Nanobody design against ribosome maturation factor RimM

The target is RimM, a protein that helps the small ribosomal subunit mature, here from an unclassified Helicobacter. The binding site spans a short helix, strands and neighboring loops, and mixes hydrophobic side chains with several acidic ones.

Target sequence, possibly a single domain: MLLVLRLGASVGVKGLMRFTLISDFPEFLKVGRVLYSKTLKSFEIAYISLEKSHIGFKDVNSLESAKLLTNTELFASEDESKKELLLKEDEYFYDDVVGLSVIEDSKVLGKVVDIQRINTTDYLHVKTPEGKIFLLPYIDRFVLKIDLESKSLFSIDALYLLP

Starting nanobody: DVQLVESGGGSVQAGGSLRLSCAASGKTSSLYSMGWFRQAPGKEREGVAAGSRRSGSTYYADSVKGRFTVSLDNAENTVYLQMNSLKPEDTALYYCAASRYISKRRDVFENFDYWGQGTQVTVSS

Folding the sequences together gives this model.
Amino acid sequence: MLLVLRLGASVGVKGLMRFTLISDFPEFLKVGRVLYSKTLKSFEIAYISLEKSHIGFKDVNSLESAKLLTNTELFASEDESKKELLLKEDEYFYDDVVGLSVIEDSKVLGKVVDIQRINTTDYLHVKTPEGKIFLLPYIDRFVLKIDLESKSLFSIDALYLLP
Amino acid sequence: DVQLVESGGGSVQAGGSLRLSCAASGKTSSLYSMGWFRQAPGKEREGVAAGSRRSGSTYYADSVKGRFTVSLDNAENTVYLQMNSLKPEDTALYYCAASRYISKRRDVFENFDYWGQGTQVTVSS
């Protein structure tokens, strides 16, 4: 369990509360996310404003119920936190991926020239230095990471996809 | 930036048909996919149908397969939703959406970053 926030004073009469963010990843806090107390009581986020540092929970709808939660520390599941962070790290704009150099074991396999979704998988069209094109599925099986600063995509086992 | 404008919403009796249109304008060359979402009162927004601009592949929520058809006209930067055999449970605010993102995940209804204002579809019994 990862500590995410500490609840503060109630705000208004409808159960909103201030909070202090402790997590380095505020984007994890979304409506529908479930947080847990030290006693494993669950709290589902019904309202969140990072700008105002205000939060509200399902079934916490009164000043009286909100006041009972002051100074409560809330935690997130480690598995849900890791899954959410990994999903965000693997999302890129189409325009930022076209033009990347595909590199495997320090060898340049080619450049991404287009991307097309076939069924539910995005396929990178990679043009080799010899001018041939192969398809590289954008999945963990073949893509280790993208580094936009070096304009590189690092692949795994893509040698078997070469024409 | 990209702007999306929906049209074609309205009221229809169950069993009827409607065709929604969404025109994209602005920096449309950055768009990878376009699609349709809907939200009924008191429910979460859900994906309905989507298409890839690059391959013409189309995808549907299970609840609309066989009844709804999404199509894309890339030359006009427009996406359509043909809705046939409409049911009262199809009543919702329908949103056009577009995405610049690619993803390793298989959920084709995630990571849409441009949204229209919505058009109401009402299906009476």

All structures and effects on binding described here are computed estimates that have not been tested by experiment. Numbering runs sequentially along each chain and follows no antibody scheme. Each variant is made from, and compared with, the incumbent, meaning the best design so far.

1. S30E/R54L/I102Y changes all three binding loops. Binder S30 grazes target D95, and binder R54 hydrogen-bonds to target Y94 and Q116. In CDR3, I102 pairs its backbone with target Y92 and sits in a pocket formed by Y94, V97, I115, D122 and Y138. Predicted binding is greatly reduced. No reliable pose emerges; tyrosine may overfill the pocket, but the swaps cannot be judged separately.

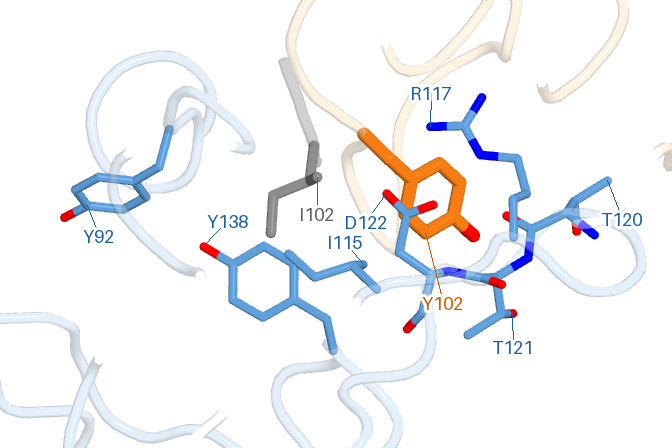
I102Y is shown with the old side chain in gray, the new one in orange and target residues, including Y92, I115, D122 and Y138, in blue. Dashes in these pictures mark polar contacts in a single prediction; only those that persist from model to model count as bonds in the text.

2. S57Y/R100W/K104F introduces three aromatic residues. Binder S57 hydrogen-bonds to the target's R117 backbone, while R100 rests on target F93 and pairs backbones with Y94. Binder K104 lies along target Y138, I139 and V143 and forms salt bridges with D90 and D140. Computed binding goes down sharply, and the complex cannot be modeled with confidence. Losing positive charge beside an acidic surface is one plausible cause.

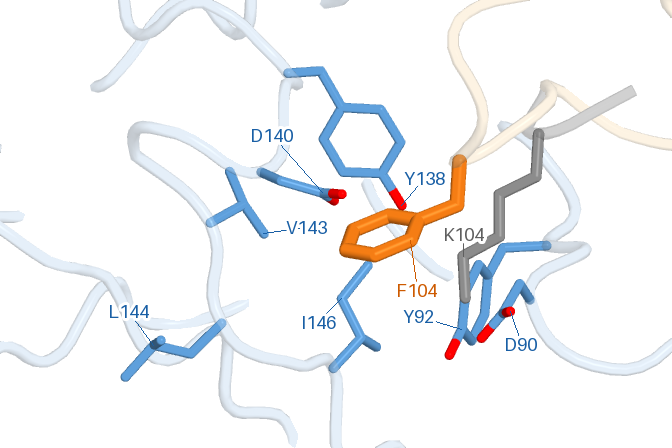
K104F is shown with target D90, Y138, D140 and V143.

3. R100L alone replaces the CDR3 arginine that rests on target F93. Predicted binding is much reduced, with no dependable pose. Leucine could in principle keep the backbone bond to target Y94, so the arginine's length or charge probably matters.

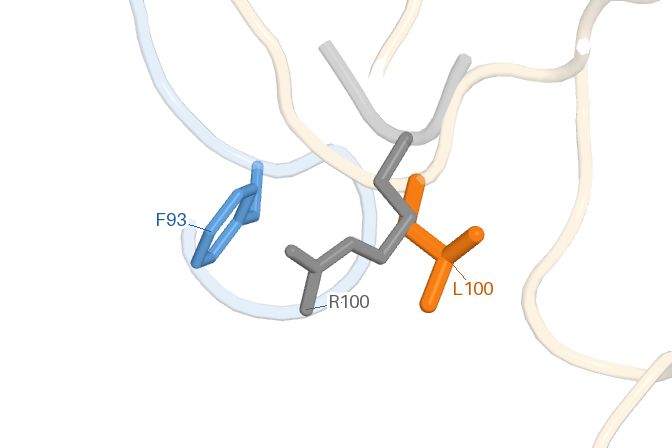
R100L is shown beside target F93.

4. K27H/S55Q/I102L makes a swap in each binding loop. Binder K27 has no lasting contact, S55 touches target Q116 and hydrogen-bonds to the R117 backbone, and binder I102 fills the pocket. Computed binding drops steeply. The nanobody finds no convincing placement. The pocket may be sensitive even to leucine's different branching, though that swap is not isolated.

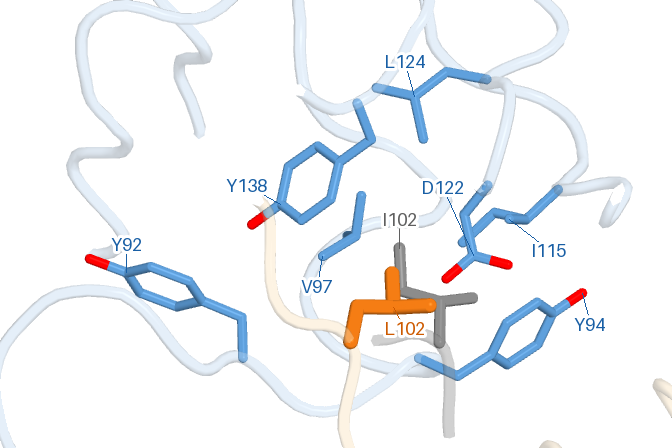
I102L is shown among target Y94, V97, I115 and Y138.

5. S103N alters a CDR3 serine whose backbone hydrogen-bonds to target D122. Predicted binding is improved, and this variant becomes the incumbent. Asparagine keeps the same bond, while the salt bridges from binder K104 to target D90 and from binder R105 to target E91 disappear. These contacts do not explain the gain.

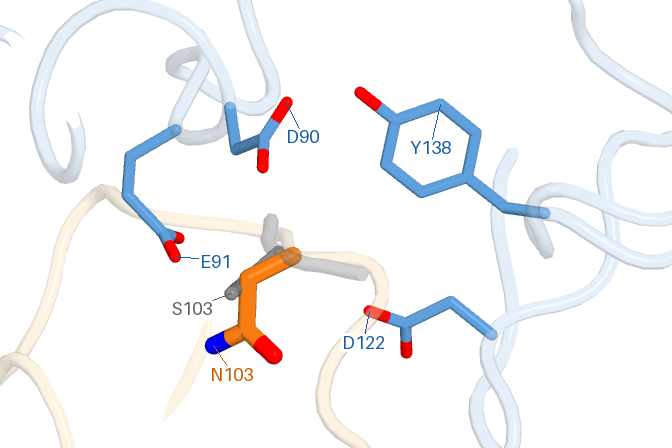
S103N is shown with target D90, E91, D122 and Y138.

6. R100L is now made alongside N103, with the arginine still lying against target F93. Computed binding again goes far down. There is no trustworthy pose, which suggests that the need for arginine persists in this background.

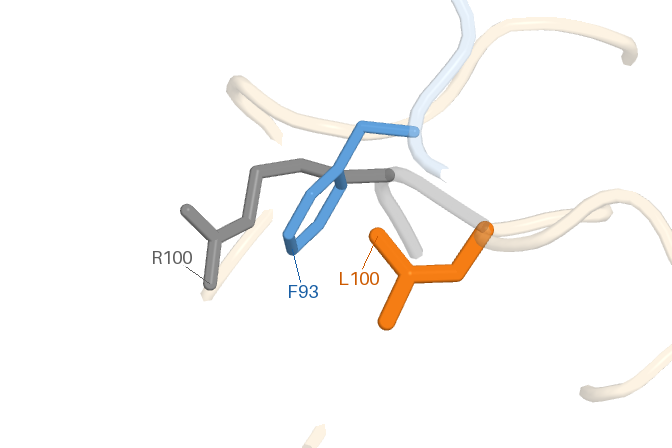
R100L is shown next to target F93.

7. Y101K puts a positive charge in place of a CDR3 ring that lies against target E91, Y92 and F93. Predicted binding is reduced. The lysine still touches F93 and forms a salt bridge with E91, and binder K104 regains its bridge to target D90. However, the Y92 contact goes, as does that between binder R106 and target T120. The added charge pairs apparently do not repay the lost packing.

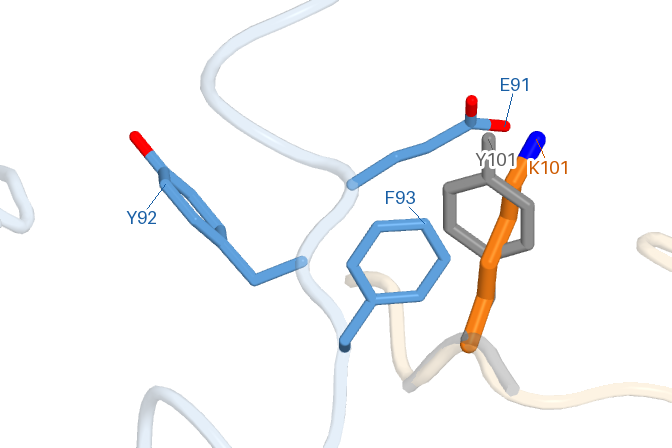
Y101K is shown with target E91, Y92 and F93.

8. R100Y places an aromatic ring where the binder's arginine meets target F93. The result is a large fall in computed binding, without a reliable pose. A ring seems no better a substitute than leucine, perhaps because neither offers positive charge to this acidic site.

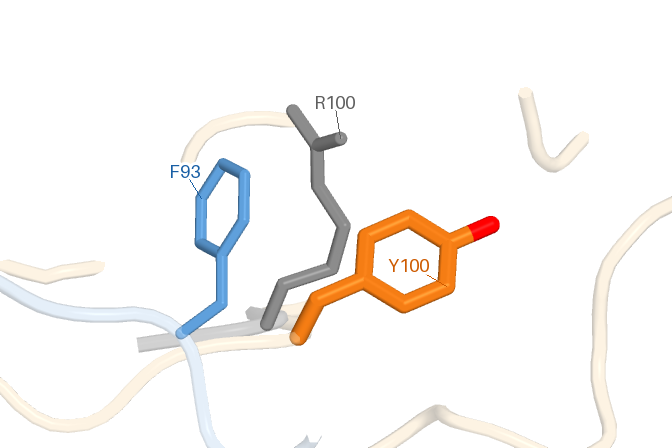
R100Y is shown beside target F93.

9. R106Y replaces a CDR3 arginine that leans on target T120. Computed binding goes down. Tyrosine only brushes target T120, T121 and I139, so a rigid ring may follow this loop less well than a flexible side chain.

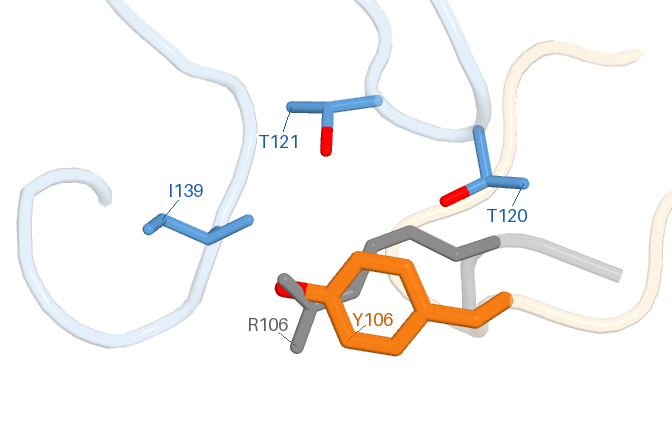
R106Y is shown with target T120, T121 and I139.

10. S30E/S55Y/I102N changes the binder's serine near target D95, its serine against target Q116 and R117, and the isoleucine in the pocket. Predicted binding is severely reduced, and no clear binding mode remains. Burying a polar amide among mostly hydrophobic residues is a likely cost, although the other swaps may contribute.

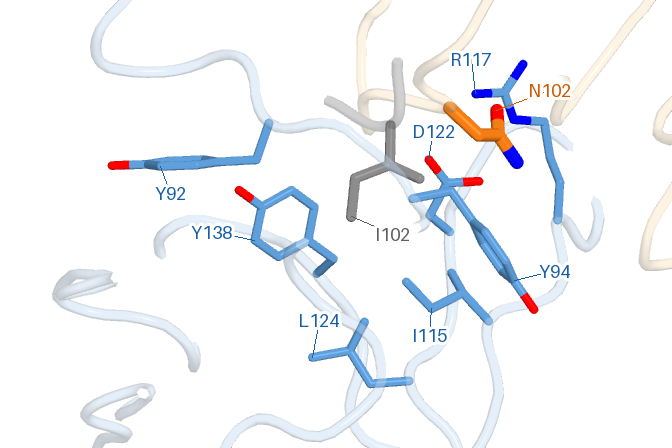
I102N is shown among target Y92, Y94, I115, D122 and Y138.

11. S30K/Y32R/Y59Q alters the serine near target D95 and two binder tyrosines. Y32 nestles against target Y94, I115, R117 and D122, hydrogen-bonding to D122 and the R117 backbone. Y59 covers target R117 and T120. Computed binding goes down heavily. With no credible pose to inspect, lost aromatic packing is only a plausible explanation.

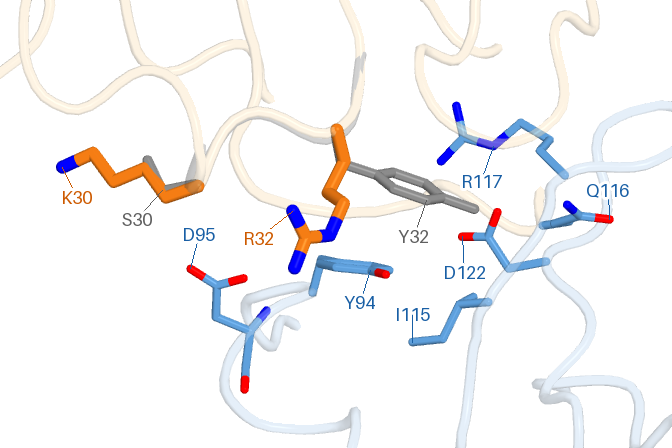
Y32R and S30K are shown with target Y94, D95, I115, R117 and D122.

12. S29R lengthens a CDR1 residue that only skims target D95. Predicted binding is reduced. The arginine finds no stable partner despite the nearby acid, while binder K104 recovers its salt bridge to target D90. The contacts leave the decline unexplained.

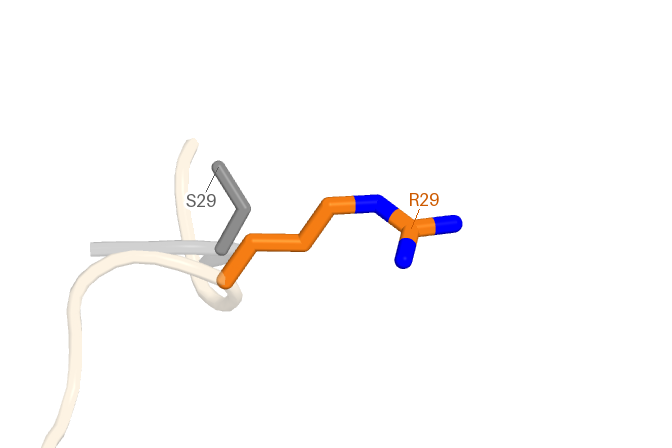
S29R is shown with no target residue near enough to draw.

13. R54N/Y101I/R106Q changes CDR2 and CDR3. Binder R54 packs against and hydrogen-bonds to target Y94 and Q116, and forms a salt bridge with D114. Binder Y101 lies on target E91, Y92 and F93, and R106 on target T120. Computed binding goes up, and all three swaps join S103N in the incumbent. N54 hydrogen-bonds to target D114 and the I115 backbone and keeps its own backbone bond to Q116. I101 contacts target L87, E91 and F93, while Q106 stays on target T120 and adds a hydrogen bond to T121. Nearby, binder I102 shifts its packing from target Y94 to Y92, and binder R105 settles on target E91, close to the like-charged K88. Compact polar groups and hydrophobic packing at 101 may both help, but no single swap can be credited.

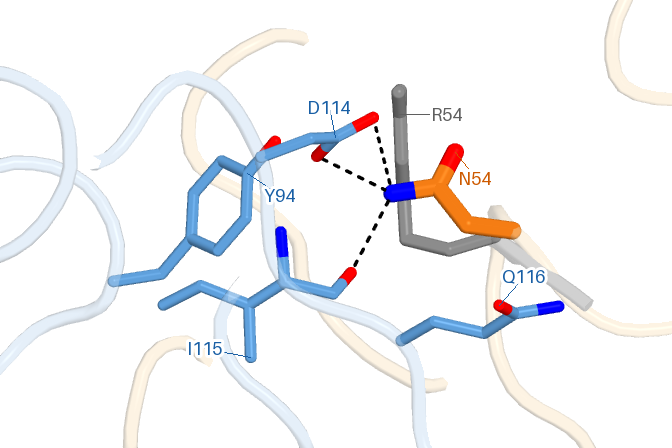
R54N is shown with target Y94, D114, I115 and Q116.

14. S55Q alone extends the CDR2 serine that hydrogen-bonds to the target's R117 backbone. Predicted binding is improved, and the swap is carried into the incumbent. Glutamine itself makes only glancing contact with target Q116. However, binder S57 gains hydrogen bonds to the backbone of target R117 and N119, and binder Y59 to that of T120, so the benefit may come from a reseated CDR2. This makes S55Q a less likely cause of the drop in variant 4, though the background differs.

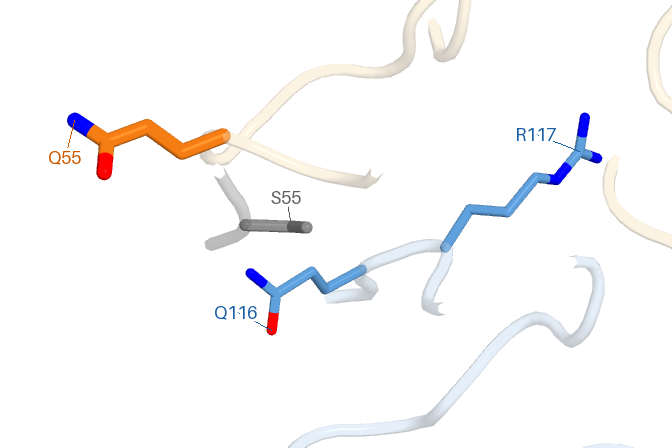
S55Q is shown beside target Q116 and R117.

15. Y32F removes the CDR1 hydroxyl that bonds to target D122 and the R117 backbone. Predicted binding is essentially unchanged, and the incumbent keeps tyrosine. Phenylalanine loses those bonds but still packs against target Y94, I115, R117 and D122, suggesting that the ring does most of the work.

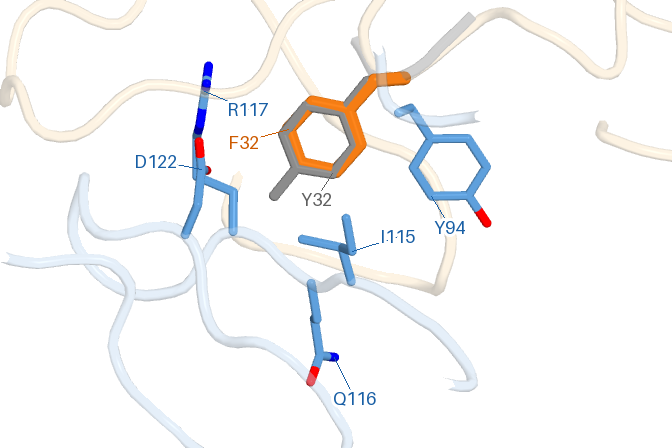
Y32F is shown with target Y94, I115, R117 and D122.

16. I102F enlarges the binder's pocket residue, which now touches target Y92, V97, I115, D122 and Y138. Computed binding goes down by a wide margin. The ring keeps these contacts and adds Y94, and binder N103 and Q106 pick up contacts too. Yet the backbone hydrogen bonds from binder N103 to target D122 and from binder K104 to target D90 are lost, as is the packing of binder Y32 on target R117. The extra bulk probably displaces the adjoining loop.

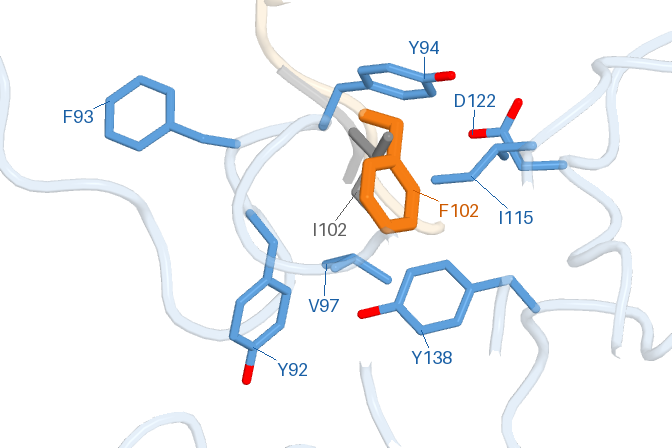
I102F is shown among target Y92, Y94, V97, I115, D122 and Y138.

17. N103L puts a similarly sized hydrophobic side chain on the CDR3 residue whose backbone bonds to target D122. Predicted binding is strongly reduced. Leucine keeps that bond and rests on target E91, but binder I102 trades target D122 for Y94. Target D90 also loses its hydrogen bond to the binder's K104 backbone and its salt bridge with R105. These acidic surroundings appear to suit a polar side chain better.

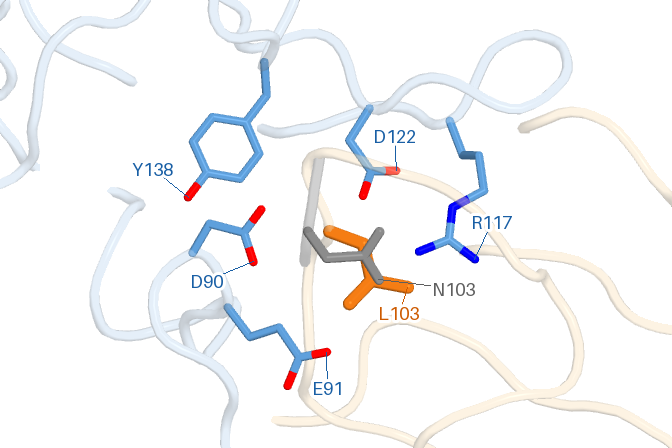
N103L is shown with target D90, E91, D122 and Y138.

The best design is variant 14, which carries R54N/S55Q/Y101I/S103N/R106Q. Its predicted binding is greatly improved over the start, and its interface is modeled with confidence.

Final nanobody: DVQLVESGGGSVQAGGSLRLSCAASGKTSSLYSMGWFRQAPGKEREGVAAGSRNQGSTYYADSVKGRFTVSLDNAENTVYLQMNSLKPEDTALYYCAASRIINKRQDVFENFDYWGQGTQVTVSS

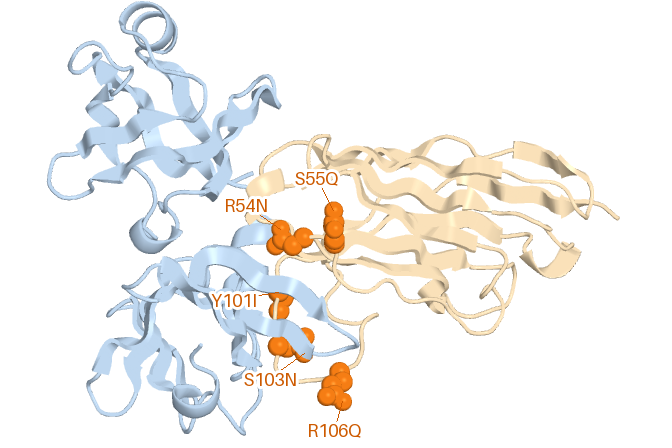
The final complex is shown with the target in pale blue, the binder in pale orange and the side chains that differ from the start as orange spheres.

Against this target, the predictions favor a CDR3 that pairs its backbone with target Y92 and Y94, with arginine at binder position 100, isoleucine in the pocket at 102 and asparagine at 103. Binder K104 and R105 meet the acidic target residues D140, D90 and E91, although neither is tested alone. In CDR1, position 32 is served about equally by tyrosine or phenylalanine. In CDR2, the models favor glutamine at 55, with S57 and Y59 bonding to the target backbone. Amides at binder positions 54 and 106 and isoleucine at 101 are favored as a set.

The predictions argue against leucine or aromatic residues at binder position 100, extra bulk at 102, leucine at 103, lysine at 101, tyrosine at 106 and arginine at 29. They favor preserving the fit of CDR3 over simply adding charge or hydrophobic contact.